User: What surface does this 81-residue minibinder cover on its target, a Pseudomonas antitoxin Xre/MbcA/ParS-like toxin-binding domain-containing protein?

Target: MLGTDTGQLSQVMVYKLTVKGFELKDVQDMLSISDLYSTNKIMSRIVGKSIRTIQRQGSSKQPAHLNSQQSAVAFQYAKVLEHATHVFGDQKLAEEWLGRPCKYLDGDVPLDVIDNPIGFQTVEDYLERIEYGVYQ

Starting binder: GEEEEEEIEEEVEELLEEIYEEMLELLFENPNNEKVVQKLFMYMFMFRLVKMSGIKPKRKKKMLKKIKKYVKELKKYIKKQ

Folding the sequences together gives this model.
């Protein structure tokens, strides 16, 4: 049986992939795994008014792609969901936490700040504190 | 019923093992192919999210079959190289 932790891909690899841009279809499929993200139309927040422009650029031979900034934001949402699910042990619990006001964020909802790189890092830092809080 | 759900759960476990092993083999065999690495990164991310999800087994099976299809398409792409 091969190694068990596929989440250890290097940050350099992630950076290079977001610079190239993710395919629209792949991001849509990824986000569809979360009922919270689907219900809150996170795909629309990532692409906004650009979705029609992106769709028009795609063809049967060259699939539509997100730009670098949109791809980075898509990664931020996916990473937070994965990390929170790991920390809380269950995706439903993770989604409940993501969707309600958080004291660590001065009452802001984690889901609402992830599209901002500073907000994303703040949420990630908090999840790390929860994950390792027994040792702090 | 309960028997049908148990059968689906067994199928989900088989799909999880098959897909994971296949993705890792492709990554190790093609570490310098940027398109392959990009696709495997996304499929591995989707795989981890589906595996960790609390969604119903029937829905999980459907999503895993979709990932398996994507991995097969990637294998065909590599074979044509």
């Amino acid at each position: 049986m091969l190694g068990t932790d596929t989440g250890q891909l290097s940050q350099v690899m992630v950076y290079k992939l977001t610079v190239k841009g993710f395919e629209l279809k792949d991001v849509q499929d990824m986000l569809s795994i979360s009922d919270l993200y689907s219900t809150n139309k996170i795909m629309s927040r990532i692409v906004g008014k650009s979705i029609r422009t992106i769709q028009r650029q795609g063809s049967s031979k060259q699939p539509a792609h997100l730009n670098s900034q949109q791809s980075a934001v898509a990664f931020q949402y996916a990473k937070v969901l994965e990390h929170a699910t790991h920390v809380f042990g269950d995706q439903k619990l993770a989604e409940e936490w993501l969707g309600r006001p958080c004291k660590y964020l001065d009452g802001d909802v984690p889901l609402d700040v992830i599209d901002n790189p500073i907000g994303f890092q703040t949420v990630e830092d908090y999840l790390e504190r929860i994950e390792y809080g027994v040792y702090q | 019923g309960e028997e049908e759900e148990e059968e689906i759960e067994e199928e989900v476990e088989e799909l999880l093992e098959e897909i994971y092993e296949e993705m890792l083999e492709l990554l190790f065999e093609n570490p310098n192919n940027e398109k392959v690495v990009q696709k495997l990164f996304m499929y591995m991310f989707m795989f981890r999210l589906v595996k960790m999800s609390g969604i119903k087994p029937k829905r999980k099976k459907k999503m895993l079959k979709k990932i398996k299809k994507y991995v097969k398409e990637l294998k065909k792409y590599i074979k044509k190289q």

Expert: It covers a mostly helical, hydrophobic patch including the target's Leu17, Phe22, Met30, Ile33 and Phe75, bordered by acidic Glu23, Asp26, Asp29, Asp35 and Glu82. The binder's second helix lies across it, with the third alongside. All structures and outcomes here are computed, not measured.

User: In the first trial, does R59K strengthen binding? The binder's Arg59, in helix 3, bonds to the target's Ser32 backbone and Asp35.

Expert: No, predicted binding stays about the same, so the starting design stays. Lysine makes no steady contact, suggesting those bonds add little.

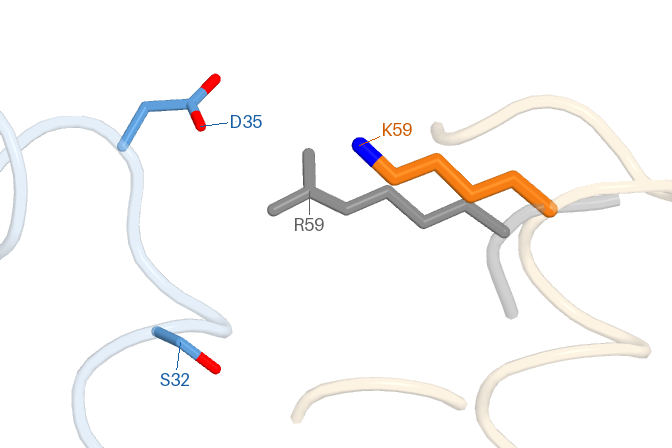
R59K near target Ser32 and Asp35, with the old side chain gray, the new one orange and target residues blue. Only one of the repeated predictions is pictured each time, with dashes for its possible hydrogen bonds; a bond that most other predictions lack is treated as absent in the text.

User: The binder's loop residue Ile55 grazes target Ile33. True or false: I55Y would boost affinity.

Expert: True, predicted affinity rises, making this the best design so far. Tyrosine packs against target Ile33 and Asp35 and hydrogen-bonds to their backbones, probably helped by its longer reach and hydroxyl.

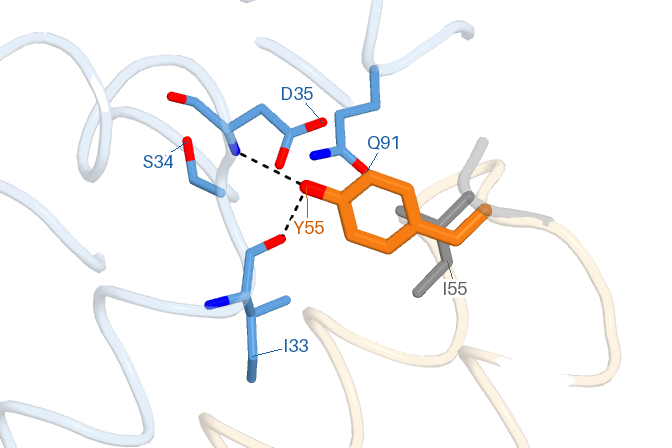
I55Y near target Ile33, Asp35 and Gln91.

User: Does K39N/R48K/Y70W make the binder less effective? Its Lys39 pairs with target Glu23 and Asp26, Arg48 pairs with Glu82, and Tyr70 hydrogen-bonds to Lys25 and Asp29.

Expert: Yes, far less effective in the prediction, so it is dropped. No reliable bound arrangement emerges. Disturbing several polar anchors may be responsible, but no single change can be blamed.

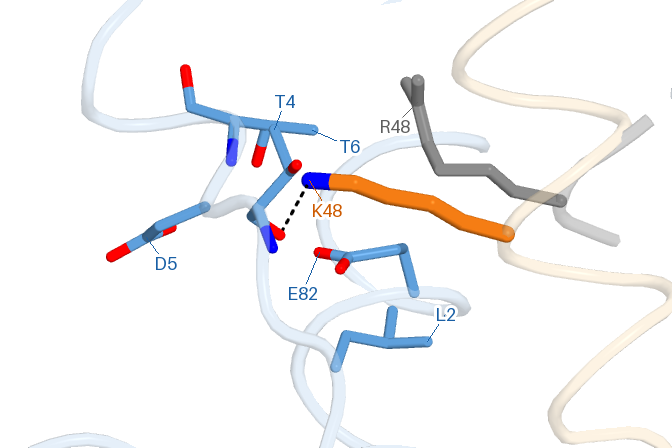
R48K near target Thr6 and Glu82.

User: Would you expect L49I to help? The binder's Leu49, in helix 2, rests against target Met30, Ile33, Leu81 and Glu82.

Expert: Yes, it should help, and it is carried forward. Isoleucine gives up Met30 and reaches the target's Gln91, as does binder Tyr55. Branching nearer the backbone may suit this spot.

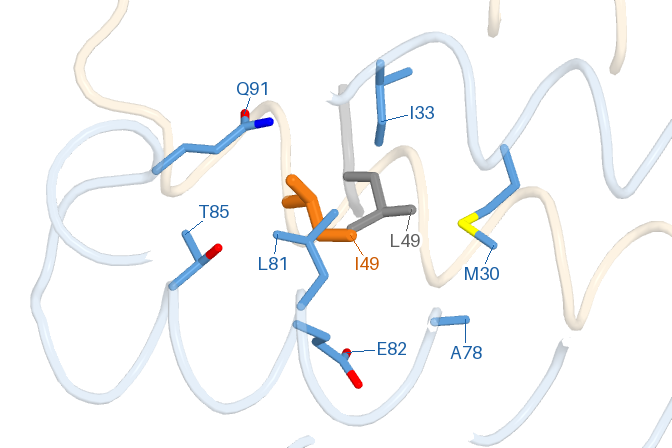
L49I among target Met30, Ile33, Leu81 and Gln91.

User: Any penalty from K39Y/M42N? The binder's Lys39 pairs with target Glu23 and Asp26, and its Met42 lies against Phe22 and Met30.

Expert: Yes, a large predicted penalty, and both are discarded. The model finds no convincing placement. Losing a positive charge beside acids and putting an amide on a hydrophobic patch could each hurt.

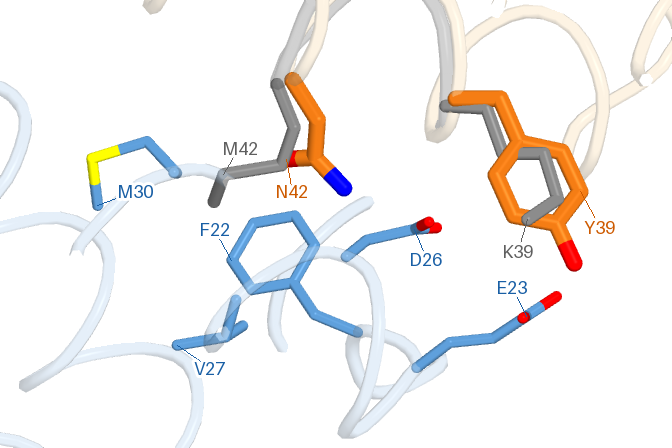
K39Y/M42N laid onto the earlier design's pose, near target Phe22, Glu23, Asp26 and Met30.

User: The binder's Met44, in helix 2, has no lasting target contact. Is M44Q enhancing, neutral or detrimental?

Expert: Neutral, as modelled, and not adopted. Glutamine finds no stable partner either, which probably explains it.

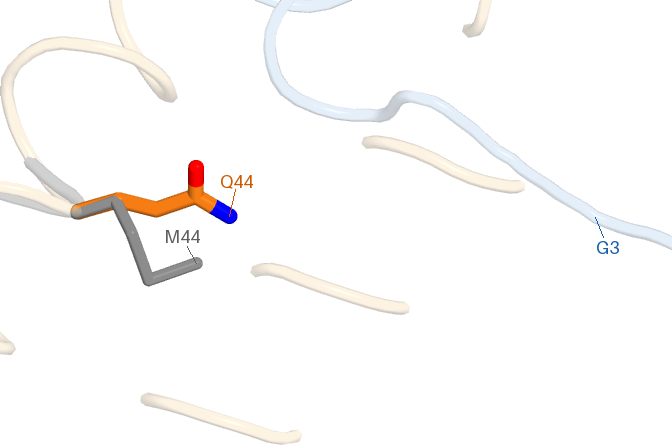
M44Q near target Gly3.

User: Does F41L strengthen binding? The binder's Phe41 nestles among target Val14, Leu17, Phe22 and Phe75.

Expert: No, computed binding is about unchanged, so phenylalanine stays. Leucine touches target Leu9 and Phe22, while binder Val37 and Phe45 gain contacts that may compensate for the missing ring.

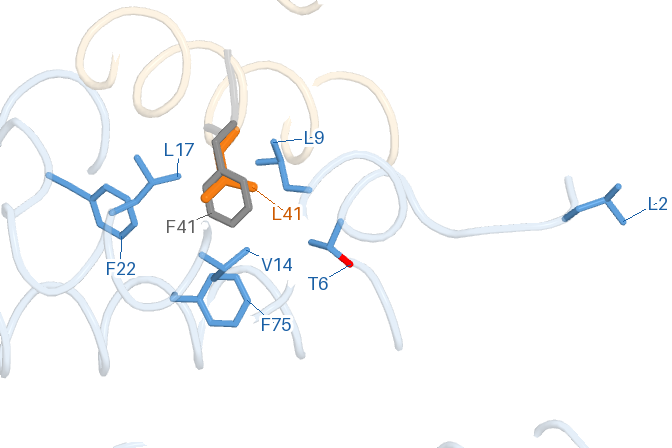
F41L among target Leu9, Val14, Leu17, Phe22 and Phe75.

User: The binder's Met42 touches target Phe22 and Met30, and its Tyr55 now meets Gln91 and Lys92. True or false: M42V/Y55L would boost affinity.

Expert: False; predicted affinity falls sharply, and the pair is rejected. Valine touches target Asp26 and Met30 but misses Phe22, while leucine loses hold of the target. Shorter reach at either position could be the cause.

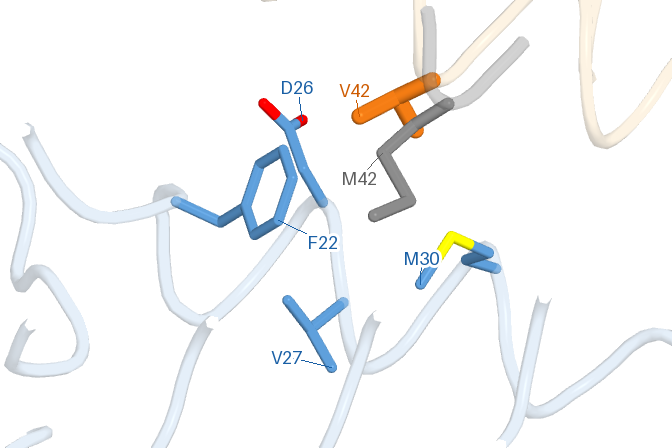
M42V near target Phe22, Asp26 and Met30.

User: Does M44Q/M52R/M63R make the binder less effective? Its Met44 has no regular partner, Met52 in the loop touches target Thr85 and His86, and Met63 in helix 3 touches Ile33.

Expert: No, it is predicted to be more effective, and becomes the best design so far. Gln44 hydrogen-bonds to the target's Gly7 backbone. Arg52 packs against Thr85 and Asp90 and bonds backbone to backbone with Gln91. Arg63 keeps Ile33, bonds to its backbone and pairs with Asp35. Since M44Q alone was neutral, the arginines beside acids are likelier contributors, though neither is tested separately.

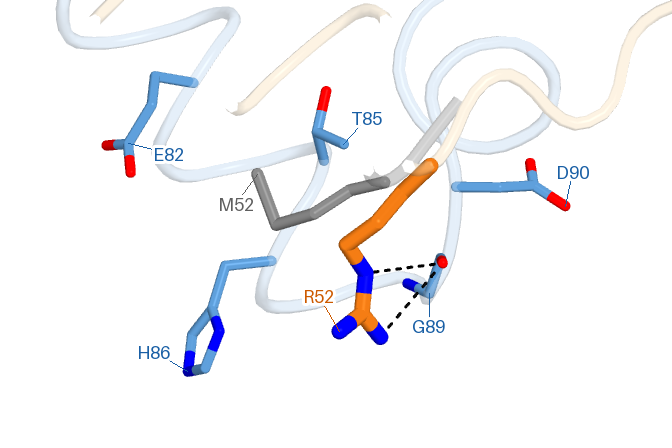
M52R near target Thr85, His86 and Asp90.

User: Would you expect K39A/R48K to help? The binder's Lys39 forms salt bridges with target Glu23 and Asp26, and its Arg48 with Glu82.

Expert: No, it should hinder engagement, so it is set aside. Alanine only brushes Asp26, and lysine touches Glu82 without a salt bridge. Binder Lys35 picks up Glu23, apparently too little to replace the lost pairings.

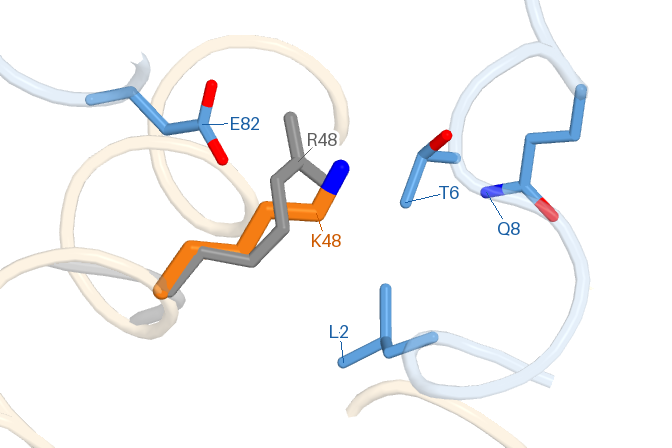
R48K near target Thr6 and Glu82.

User: Any penalty from K66M? The binder's Lys66, in helix 3, hydrogen-bonds to target Ser32.

Expert: None predicted, and no bonus either, so lysine stays. Methionine skims target Asp29, Ser32 and Ile33, suggesting the bond is dispensable.

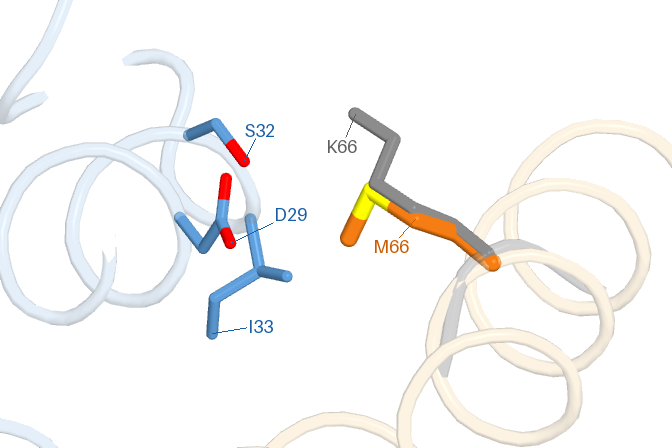
K66M near target Asp29, Ser32 and Ile33.

User: The binder's Val50, late in helix 2, leans on target Ile33. How would you classify V50L?

Expert: Detrimental in the model, so valine stays. Leucine still touches Ile33, and binder Lys66 loses its bond to target Ser32. Crowding is possible, but the contacts don't clearly explain the drop.

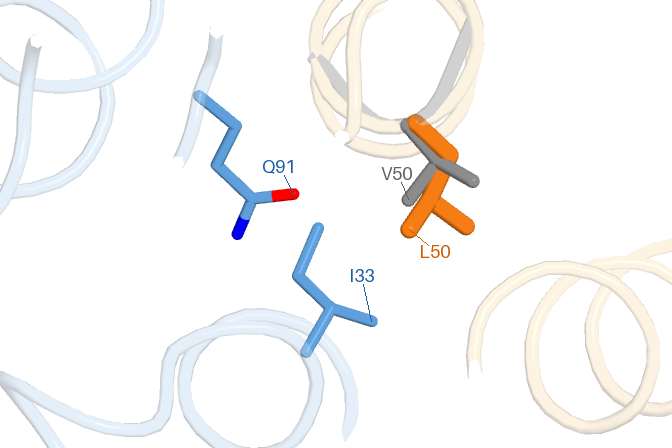
V50L near target Ile33 and Gln91.

User: Does F45I/Y70R strengthen binding? The binder's Phe45 lies on target Ala78, Lys79 and Glu82, and its Tyr70 packs against and hydrogen-bonds to Asp29.

Expert: Yes, predicted binding strengthens, and both carry forward. Isoleucine keeps Ala78 and Glu82. Arg70 forms a salt bridge with Asp29 despite the target's positive Lys25 nearby, and binder Lys66 pairs with Asp29 too. Better charge matching is plausible, but either change could be responsible.

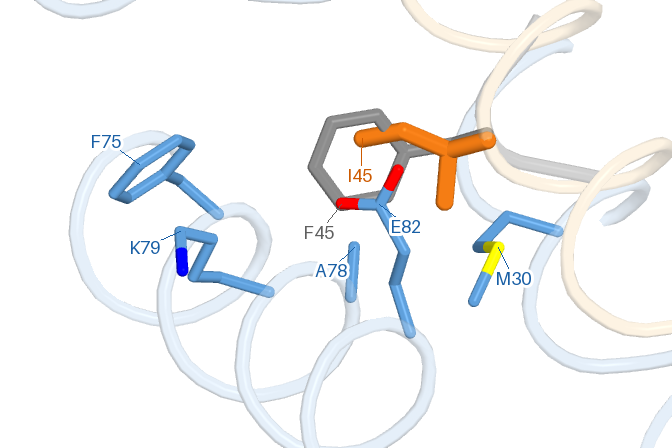
F45I near target Ala78, Lys79 and Glu82.

User: The binder's Arg59 now pairs just with target Asp35. True or false: R59K would boost affinity in this setting.

Expert: False; computed affinity stays level, and arginine remains. Lysine keeps the salt bridge this time, so either seems adequate.

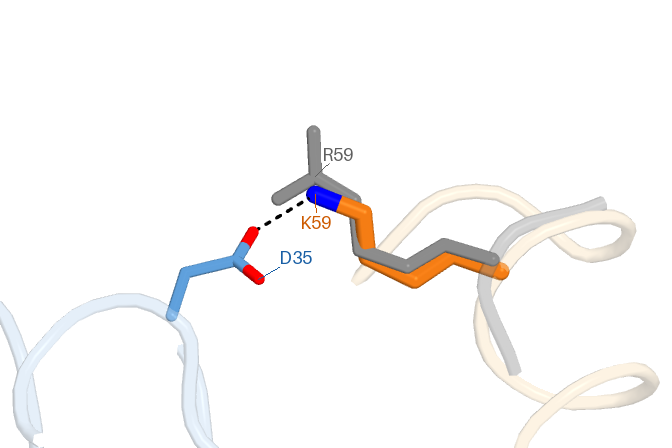
R59K beside target Asp35.

User: Does Y43W/Q44M/R63Q make the binder less effective? Its Tyr43 and Gln44 graze target Asp26 and Gly7 respectively, while Arg63 holds Ile33 and Asp35.

Expert: No, it is predicted to be about equally effective, and is not kept. Trp43 hydrogen-bonds to target Asp26, Met44 brushes Leu2, and Gln63 retains Ile33 but loses Asp35. Gains and losses may cancel.

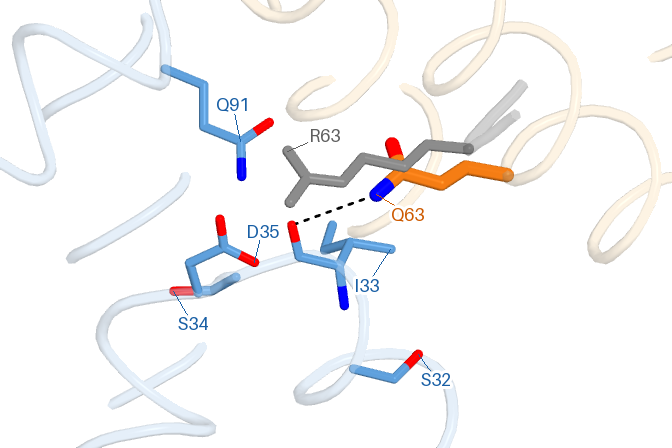
R63Q near target Ile33 and Asp35.

User: Would you expect Y20T/R52Q/S53Q to help? The binder's Tyr20, in helix 1, touches target Gly7. Its Arg52 contacts Thr85, His86, Asp90 and Gln91, and Ser53 makes backbone bonds with Gln91 and Lys92.

Expert: No, it should greatly hinder engagement, and is dropped. Thr20 bonds to the target's Gly7 backbone. Gln52 keeps Thr85 and Gln91 but loses His86 and Asp90. Gln53 bonds to Ile33 and Gln91 but gives up the backbone-to-backbone pairing. A disturbed loop may be the cause, though the changes can't be separated.

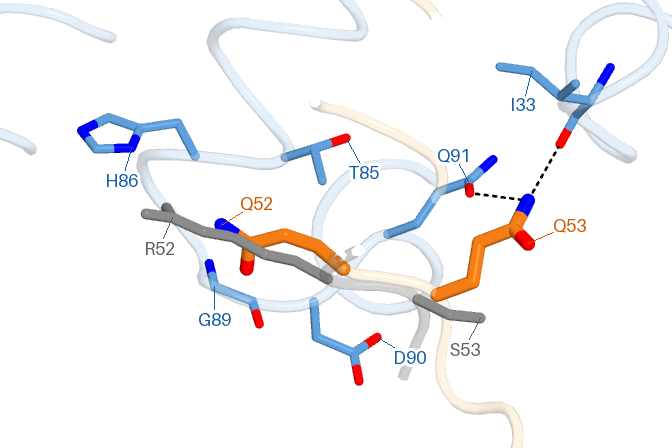
R52Q/S53Q near target Ile33, Thr85, His86, Asp90 and Gln91.

User: Which design is best overall, and what does this target want?

Expert: The best carries M44Q/F45I/L49I/M52R/I55Y/M63R/Y70R, with a confidently modelled interface and far better predicted binding than the start.

Final binder: GEEEEEEIEEEVEELLEEIYEEMLELLFENPNNEKVVQKLFMYQIMFRIVKRSGYKPKRKKKRLKKIKKRVKELKKYIKKQ

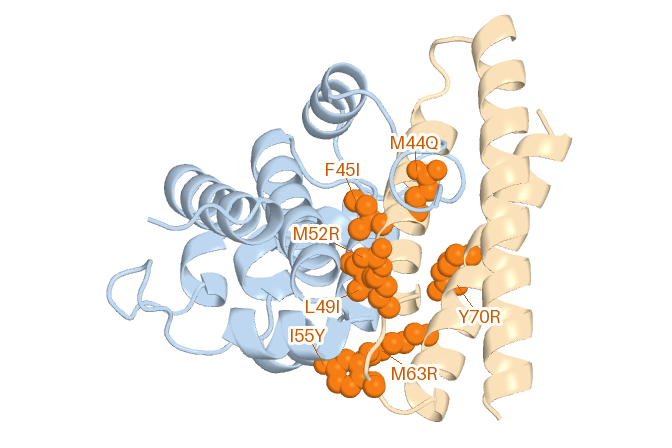
The final complex, with the target pale blue, the binder pale orange and changed side chains as orange spheres.

The predictions favor a hydrophobic face on the binder's helix 2: phenylalanine or leucine at 41 and methionine at 42 against target Phe22, isoleucine at 45 over Ala78, and Met46, Ile49 and Val50 around target Ile33. In the loop, they favor tyrosine at 55, along with Arg52 and Ser53 pairing with the target's backbone around Gln91.

At the rim, the favored designs place positive side chains against the target's acids: Lys39 at Glu23 and Asp26, Arg48 at Glu82, Arg63 at Asp35 and Arg70 at Asp29. Binder positions 44, 59 and 66 look more forgiving.

The predictions argue against leucine at binder position 50. They also caution against replacing Lys39 or Arg48, shortening Met42 or Tyr55, or putting glutamines at 52 and 53, although those losses all come from combined changes.